Substitutions in a minibinder against a bacterial GST N-terminal domain protein

The target was a bacterial protein containing a GST N-terminal domain, and the sequence used here may represent just one domain of it. The binding site combined a largely hydrophobic helical stretch near the start of the chain with a second helix and nearby loops, where arginines sat among nonpolar side chains.

Target sequence: MRTLIQTLLAPVVWVADKLGTSREVARDEAQQAEVDEACEALALYQFWSEPECIRVRREITRLGLSIETRDARLDPEHGQTLKEQGGKLQVPCLYIREASGEERWLYNAQRIIDYLRRHFGE

The starting design, a helical minibinder of 65 residues: HNMSEEEQEELFRELDDRIVEEYKANGGNPEILAFHKAFVFVVAEYSEQGRKQEALLFFKAILNQ

Backbone model:
């Protein structure tokens, strides 16, 4: 017997899609390709249900960014990496790989949002 | 009977924990993961509209079946 979760998954996902945060930043195709390439150097360590992580993910959507999410709660390897290399198991944290090869671990939702707006906003 | 903000937070955590437990009990089932993501998203969107309780009661009904 299928669980109720499995039966209602498609309708619930469809409703979520209709309610979603809209992209507010317009770019032509060439500009968007540059942004997408820049975002390949970024990853967001996060918990899905954490309110501050939700805030950051909404801003990512609003800015039209394609940033990899890494679940630090449900994926032990990501949790361990965040703790050991980032310095603390705290989310959200934006991982940034600079062109020089230097790595940054940016904690705090508002600081992450400010970073994204400065680099990718209008 | 309107729930307080504290009661809403308690219910959200209860439902979140139940979905995560179901995910783990089913070997990391990707359909349950997708459901969890949708749960978090819908509750957050309804919260922005002042309708958090409505979303929570909807999911409570689903998960209690």
């Amino acid at each position: 017997m299928r669980t109720l979760i499995q039966t209602l998954l498609a309708p619930v996902v469809w409703v979520a899609d209709k309610l979603g945060t809209s992209r507010e930043v317009a770019r032509d195709e060439a500009q968007q390709a540059e942004v997408d390439e820049a975002c390949e150097a970024l990853a967001l360590y996060q918990f899905w249900s954490e309110p501050e992580c939700i805030r950051v993910r909404r801003e990512i959507t609003r800015l039209g960014l394609s940033i990899e999410t890494r679940d630090a709660r449900l994926d032990p390897e990501h949790g361990q990496t965040l703790k050991e290399q980032g310095g603390k198991l705290q989310v959200p944290c934006l991982y940034i790989r600079e062109a020089s090869g230097e790595e940054r671990w940016l904690y705090n939702a508002q600081r992450i949002i400010d970073y994204l707006r400065r680099h990718f906003g209008e | 009977h309107n729930m307080s903000e504290e009661e809403q937070e308690e219910l959200f955590r209860e439902l979140d924990d139940r979905i995560v437990e179901e995910y783990k009990a089913n070997g990391g089932n990707p359909e349950i993961l997708a459901f969890h993501k949708a749960f978090v998203f819908v509750v957050a969107e309804y919260s922005e509209q002042g309708r958090k309780q409505e979303a929570l009661l909807f999911f409570k009904a689903i998960l209690n079946q």

The binder's first helix lay against the target loops carrying S49, R73 and L74. Its second helix ran across the site, meeting target residues that included L9, A16, L19, W48, I54 and R58, while its third helix rested on the target's L4, L8 and V12.

All structures and effects described here came from computation, not experiment. Each variant was built on the best design up to that point, called the current lead, and was compared with it. Substitutions always refer to binder positions.

F41->M + A44->Q: predicted binding improved over the starting design. In the second helix, F41 had rested against the target's A16, L19 and G20, whereas methionine kept only A16. Glutamine at 44 preserved alanine's contact with target I54 and also reached R58. Elsewhere, the salt bridges from binder D16 and D17 to target R73 dropped out, as did the contact between binder F58 and target V12. The longer reach at 44 or a more flexible side chain at 41 may have outweighed those losses, but the two effects could not be separated. This variant became the current lead.

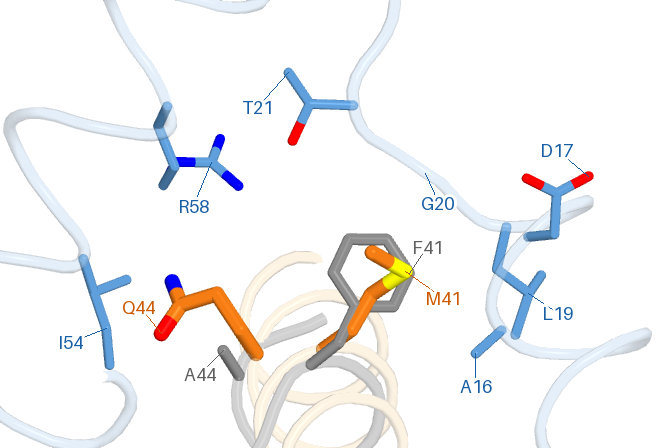
F41->M + A44->Q, with old side chains in gray, new ones in orange, and target residues including A16, L19, G20, I54 and R58 in blue. The close-ups each come from a single predicted structure, whose polar contacts are dashed; the text follows the consensus of the predictions, so the two can differ.

If I had to sum up the prediction for V40->N, it would be far worse. Valine, in the middle of the second helix, had nestled against the target's W48, S49 and I54, and with asparagine the binder could no longer be placed reliably. The two residues are similar in size, so the likely problem was a polar amide pushed between an aromatic ring and an aliphatic side chain. V40 stayed.

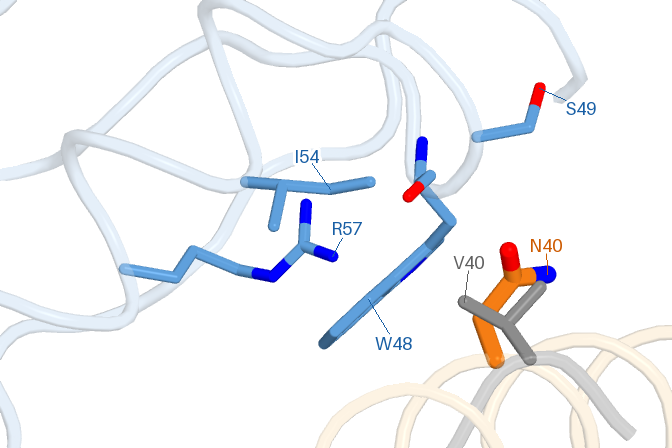
V40->N beside target W48, S49, I54 and R57.

The binder carrying E48->L outperformed the current lead in predicted binding. This second-helix glutamate had lain against target R58 and formed a salt bridge with it, while leucine only grazed that arginine. Binder F35 gained a contact with target V12, and binder E45 lost one with target G20. These changes did not readily explain the gain, although they suggested that the salt bridge was dispensable. L48 was carried forward.

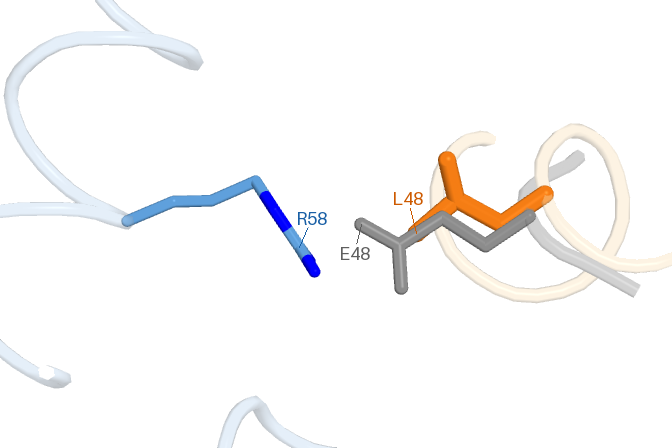
E48->L next to target R58.

Next came M41->Q, and the predicted call was little change in binding. In the current lead, methionine touched the target's A16 and G20, while glutamine touched A16 alone. Both side chains are long and unbranched, which may be why either served here despite their different polarity. The lead kept M41.

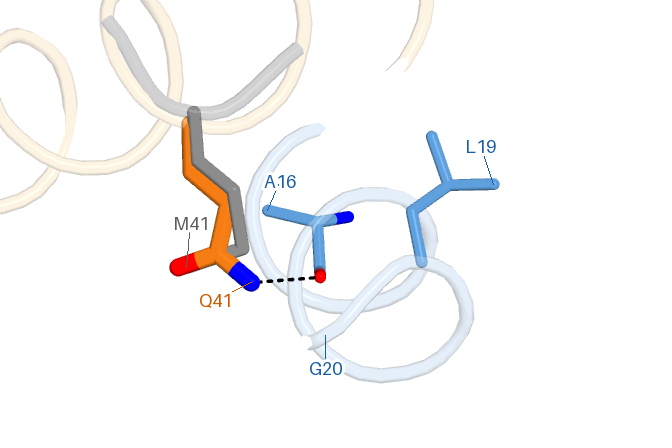
M41->Q with target A16, L19 and G20.

H36->S + K37->A: modelled binding deteriorated sharply. In the second helix, H36 had only brushed the target's F47, W48 and S49, but K37 had lain against W48 and made a backbone hydrogen bond to it. With both side chains shortened, no dependable binding arrangement emerged. Stripping away cover for the target's tryptophan was a plausible cause, though neither substitution could be blamed individually. Both were discarded.

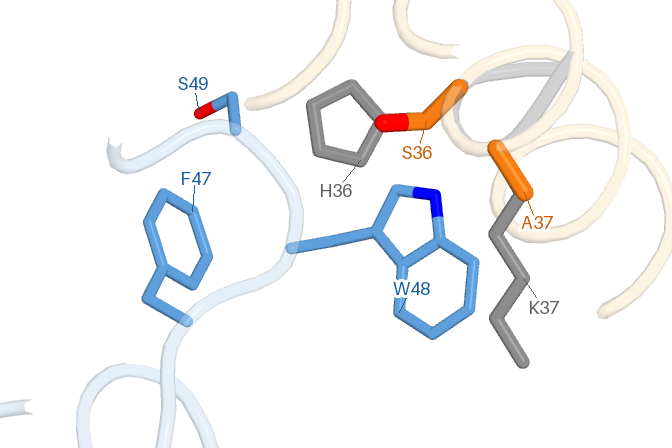
H36->S + K37->A, laid onto the earlier design's pose, near target F47, W48 and S49.

In a word, the prediction for E45->D was worse. The second-helix glutamate had both contacted target L19 and formed a salt bridge with target R58. Aspartate, one methylene shorter, kept L19 but lost the bridge, and binder F35 slipped off target V12. It may be that aspartate left a charge beside a hydrophobic residue without the reach to pair it with arginine. E45 remained.

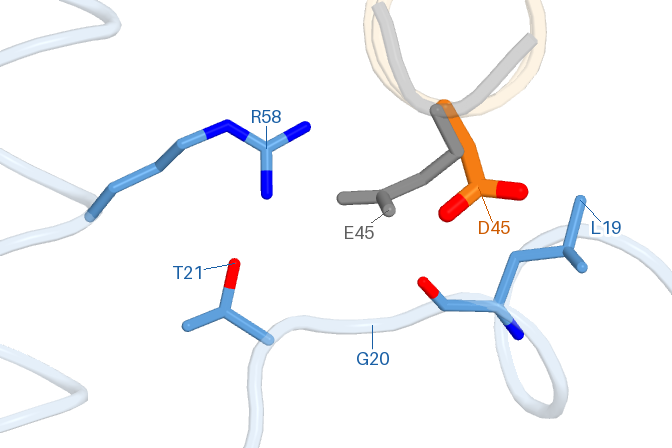
E45->D among target L19, G20, T21 and R58.

The variant with F12->T fell short of the current lead in computed binding. Phenylalanine in the first helix had leaned on target S49, whereas threonine found no lasting partner. Contacts from binder F35 to target L9 and from binder L63 to target I5 also disappeared. The large ring may therefore have helped seat the helical bundle as well as touching the target directly, and the lead retained it.

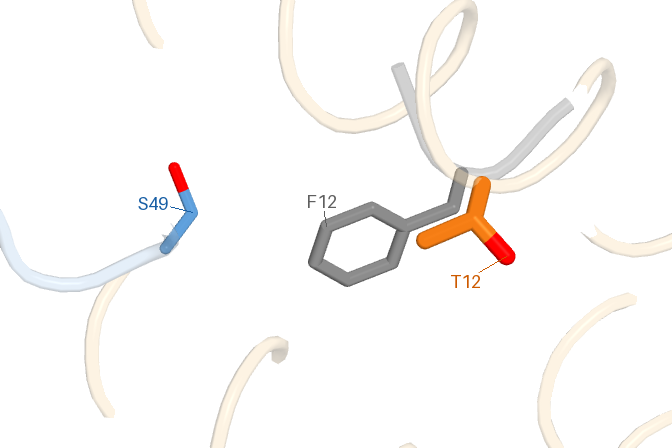
F12->T near target S49.

For L63->I, the predicted call was essentially unchanged binding. This third-helix position traded a contact with target I5 for one with target M1, while binder F35 and A38 both lost touch with target V12. Exchanging one nonpolar neighbor for another apparently mattered little, and the variant was not adopted.

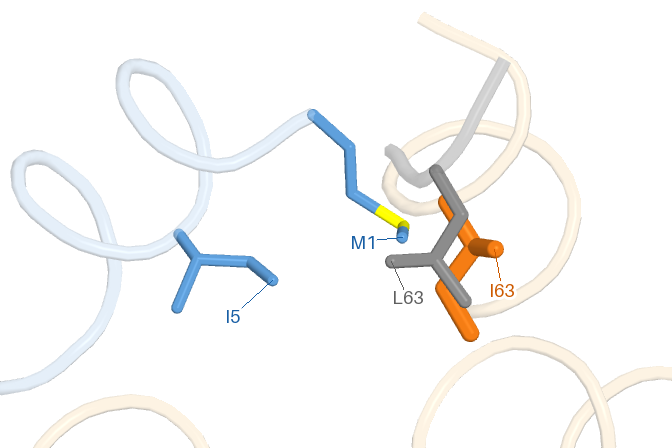
L63->I with target M1 and I5.

I62->Q: predicted binding weakened relative to the current lead. Isoleucine in the third helix had fitted against the target's L4 and L8, but glutamine made only glancing contact with L8. The contacts of binder F35 with target V12 and binder L63 with target I5 were lost too. Two leucines a helical turn apart offer little to an amide, so this spot probably needed a hydrophobic partner. I62 was kept.

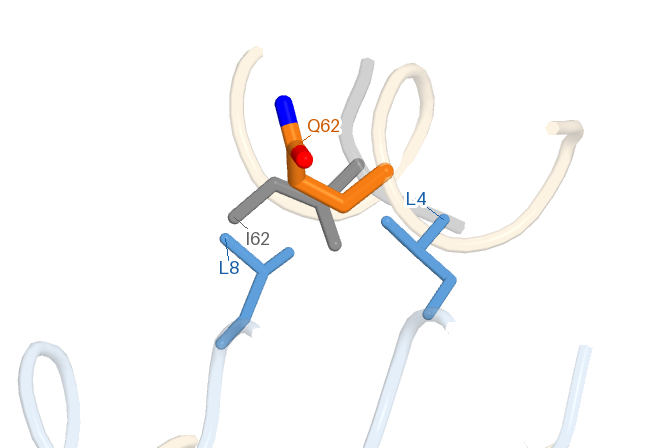
I62->Q facing target L4 and L8.

My one-word summary of the prediction for H36->Y would be better. Where histidine had merely skimmed the target's F47, W48 and S49, tyrosine settled against W48 and L74 and hydrogen bonded to S49. The first helix also gained contacts, with binder V20 reaching target L74 and binder K24 hydrogen bonding to the backbone of target R73, although binder L63 lost target I5. Tyrosine seemed to suit this mixed surface because its larger ring could span two loops while still offering a polar group. This variant became the current lead.

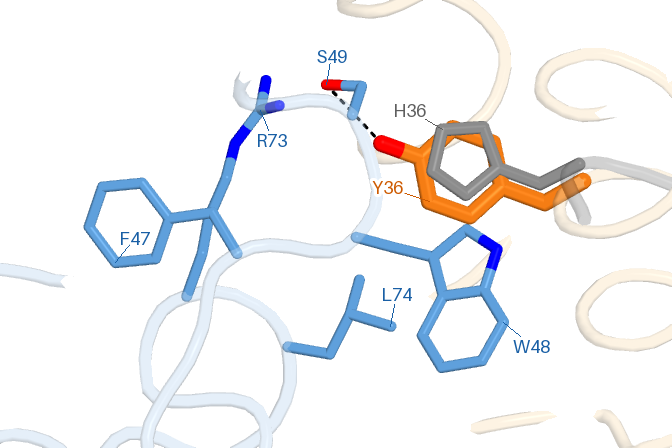
H36->Y among target F47, W48, S49, R73 and L74.

The binder bearing Y46->F roughly matched the current lead in predicted binding. Either ring at this second-helix position rested on target L19, which suggested that the hydroxyl contributed little. Y46 stayed in place.

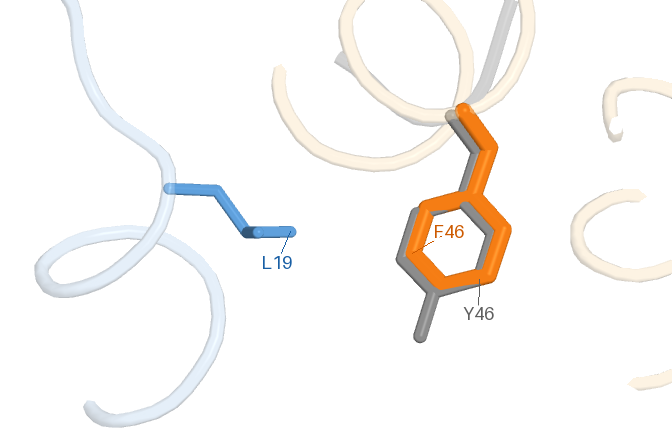
Y46->F beside target L19.

With L63->M, the computed verdict was no real effect on binding. Leucine in the third helix now sat against target M1, and methionine made no consistent contact with the target. Together with the earlier isoleucine result, this implied that the interface depended little on position 63. The lead was unchanged.

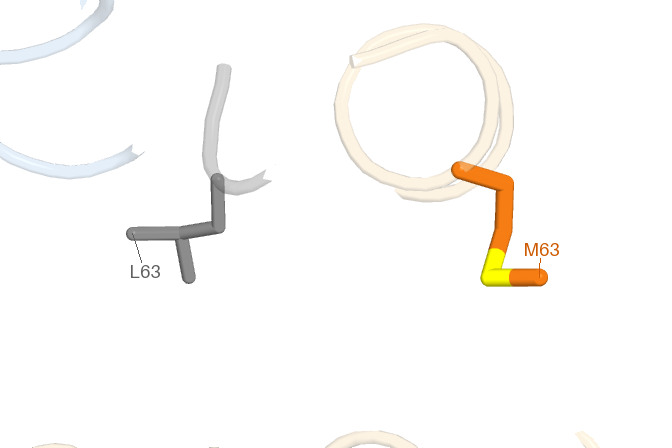
L63->M, with the old binder laid onto the new pose and no target residue close enough to be drawn.

Q65->W: predicted binding held steady. Glutamine at the binder's tail had contacted target L4, which the much larger tryptophan scarcely reached. New contacts appeared from binder E22 and N26 to target R2, and from binder L63 to target I5, without a net benefit. A chain end may be too mobile to hold a large ring against the target, and the substitution was left out.

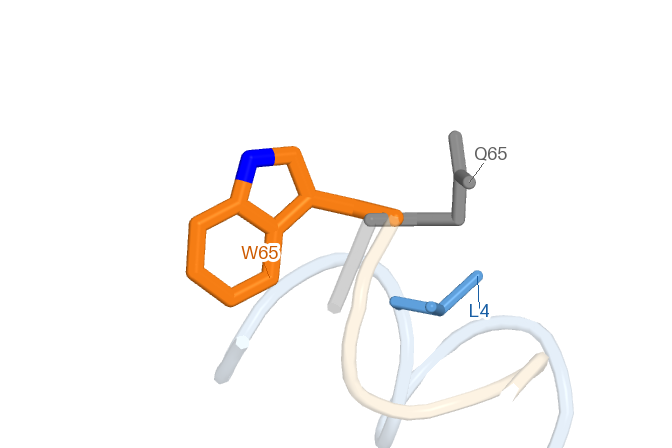
Q65->W near target L4.

Put in a word, the prediction for E45->L was neutral. Leucine maintained the contact with target L19 and gave up the salt bridge to target R58. Aspartate had lost that same bridge and fared worse, so the missing bridge alone could not account for its result. A reading that fitted both was that position 45 accepted either a charge long enough to find a partner or a nonpolar side chain suited to L19. The lead kept glutamate.

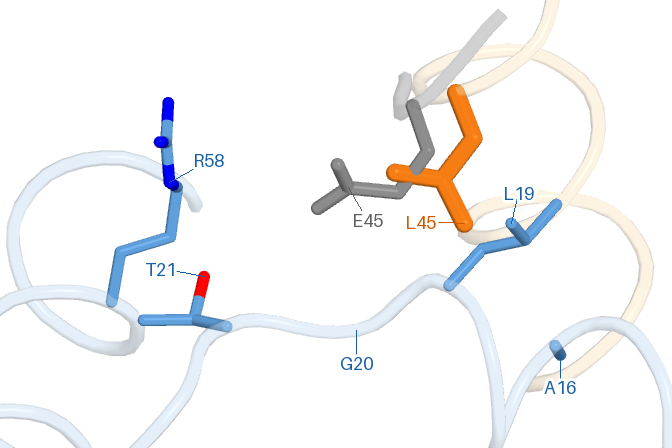
E45->L with target A16, L19, G20, T21 and R58.

The design carrying R13->Y + R18->K underperformed the current lead in modelled binding. In the first helix, R13 had sat close to the similarly charged target R73, and tyrosine removed that pairing without making a stable contact of its own. Lysine at 18 lay against target M1, which arginine had hardly met. Binder Y36 gained a hydrogen bond to target R73 and binder L63 regained target I5, but binder K24 lost its bond to the R73 backbone. These mixed changes gave no clear explanation, and neither substitution was kept.

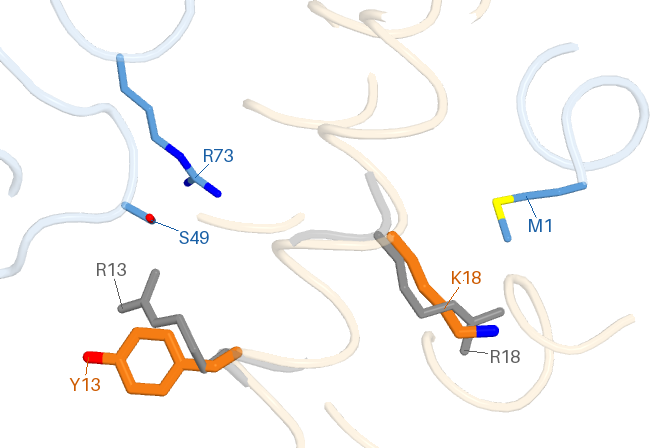
R13->Y + R18->K with target M1, S49 and R73.

Then came E22->A + K37->M, for which the predicted call was greatly reduced binding. Alanine in the first helix lost glutamate's contact with target M1, while methionine in the second still lay on target W48, as lysine had. Binder Q44 also parted from target I54. The drop was larger than these changes would suggest. Both variants that replaced K37 fared badly, but each carried a second substitution, so the lysine's importance remained an inference. The pair was rejected.

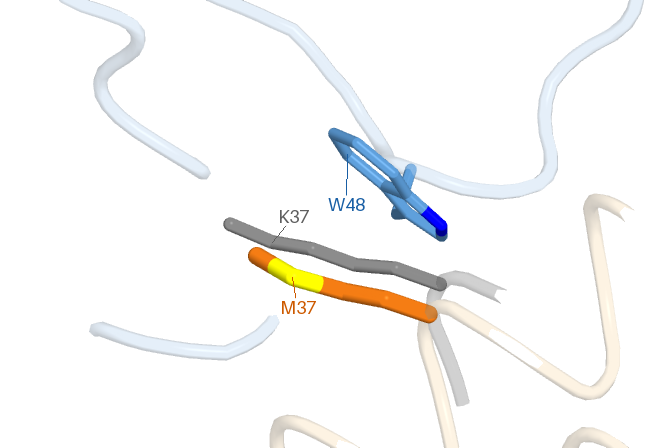
K37->M beside target W48.

V20->D + F59->Y: predicted binding fell steeply. V20 in the first helix had rested on the target's R73 and L74, and F59 in the third on target V12. The variant had no trustworthy placement on the target, so its contacts could not be read. Both substitutions added polarity where nonpolar side chains had been making contact, and either or both could have been responsible. The current lead stood.

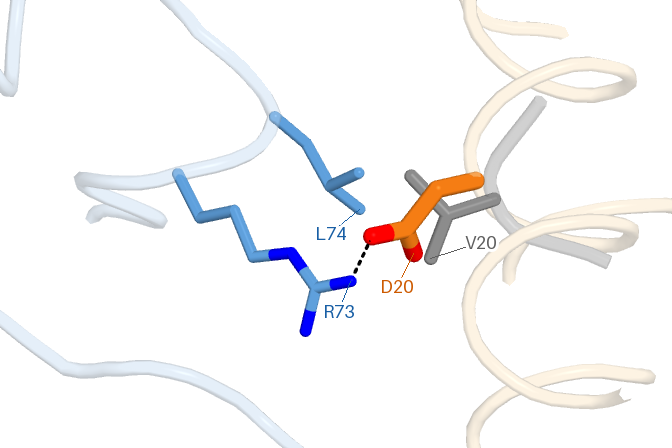
V20->D near target R73 and L74.

The best design overall carried H36->Y + F41->M + A44->Q + E48->L. It was predicted to bind far better than the starting design, and its interface was modelled with confidence.

Final sequence: HNMSEEEQEELFRELDDRIVEEYKANGGNPEILAFYKAFVMVVQEYSLQGRKQEALLFFKAILNQ

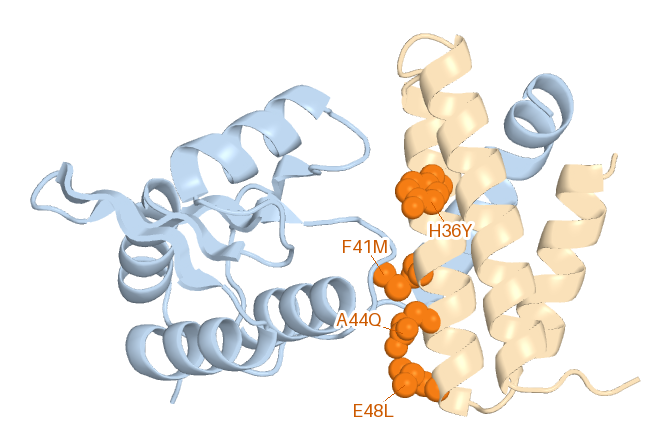
The whole final complex, with the target in pale blue, the binder in pale orange and the side chains that differ from the start as orange spheres.

Taken together, the predictions favored a binder whose second helix fitted closely around the target's W48 and S49. That meant a compact hydrophobic residue at binder position 40 and a tyrosine at 36 that could hydrogen bond to target S49 while reaching target L74, probably with lysine retained at 37. They also favored a large ring at binder position 12 and an aliphatic side chain at 62, facing the target's L4 and L8. Keeping binder V20 and F59 nonpolar looked prudent, though they were only changed together.

Farther along the binder's second helix, the predictions favored methionine or glutamine at 41 combined with glutamine at 44, glutamate or leucine at 45, and leucine over glutamate at 48. Positions 46, 63 and 65 tolerated the substitutions tried without benefiting from them. The changes to avoid were polar side chains at 40 or 62, a small residue such as threonine at 12, a short acid at 45, and trimming 36 and 37 together beside the target's tryptophan.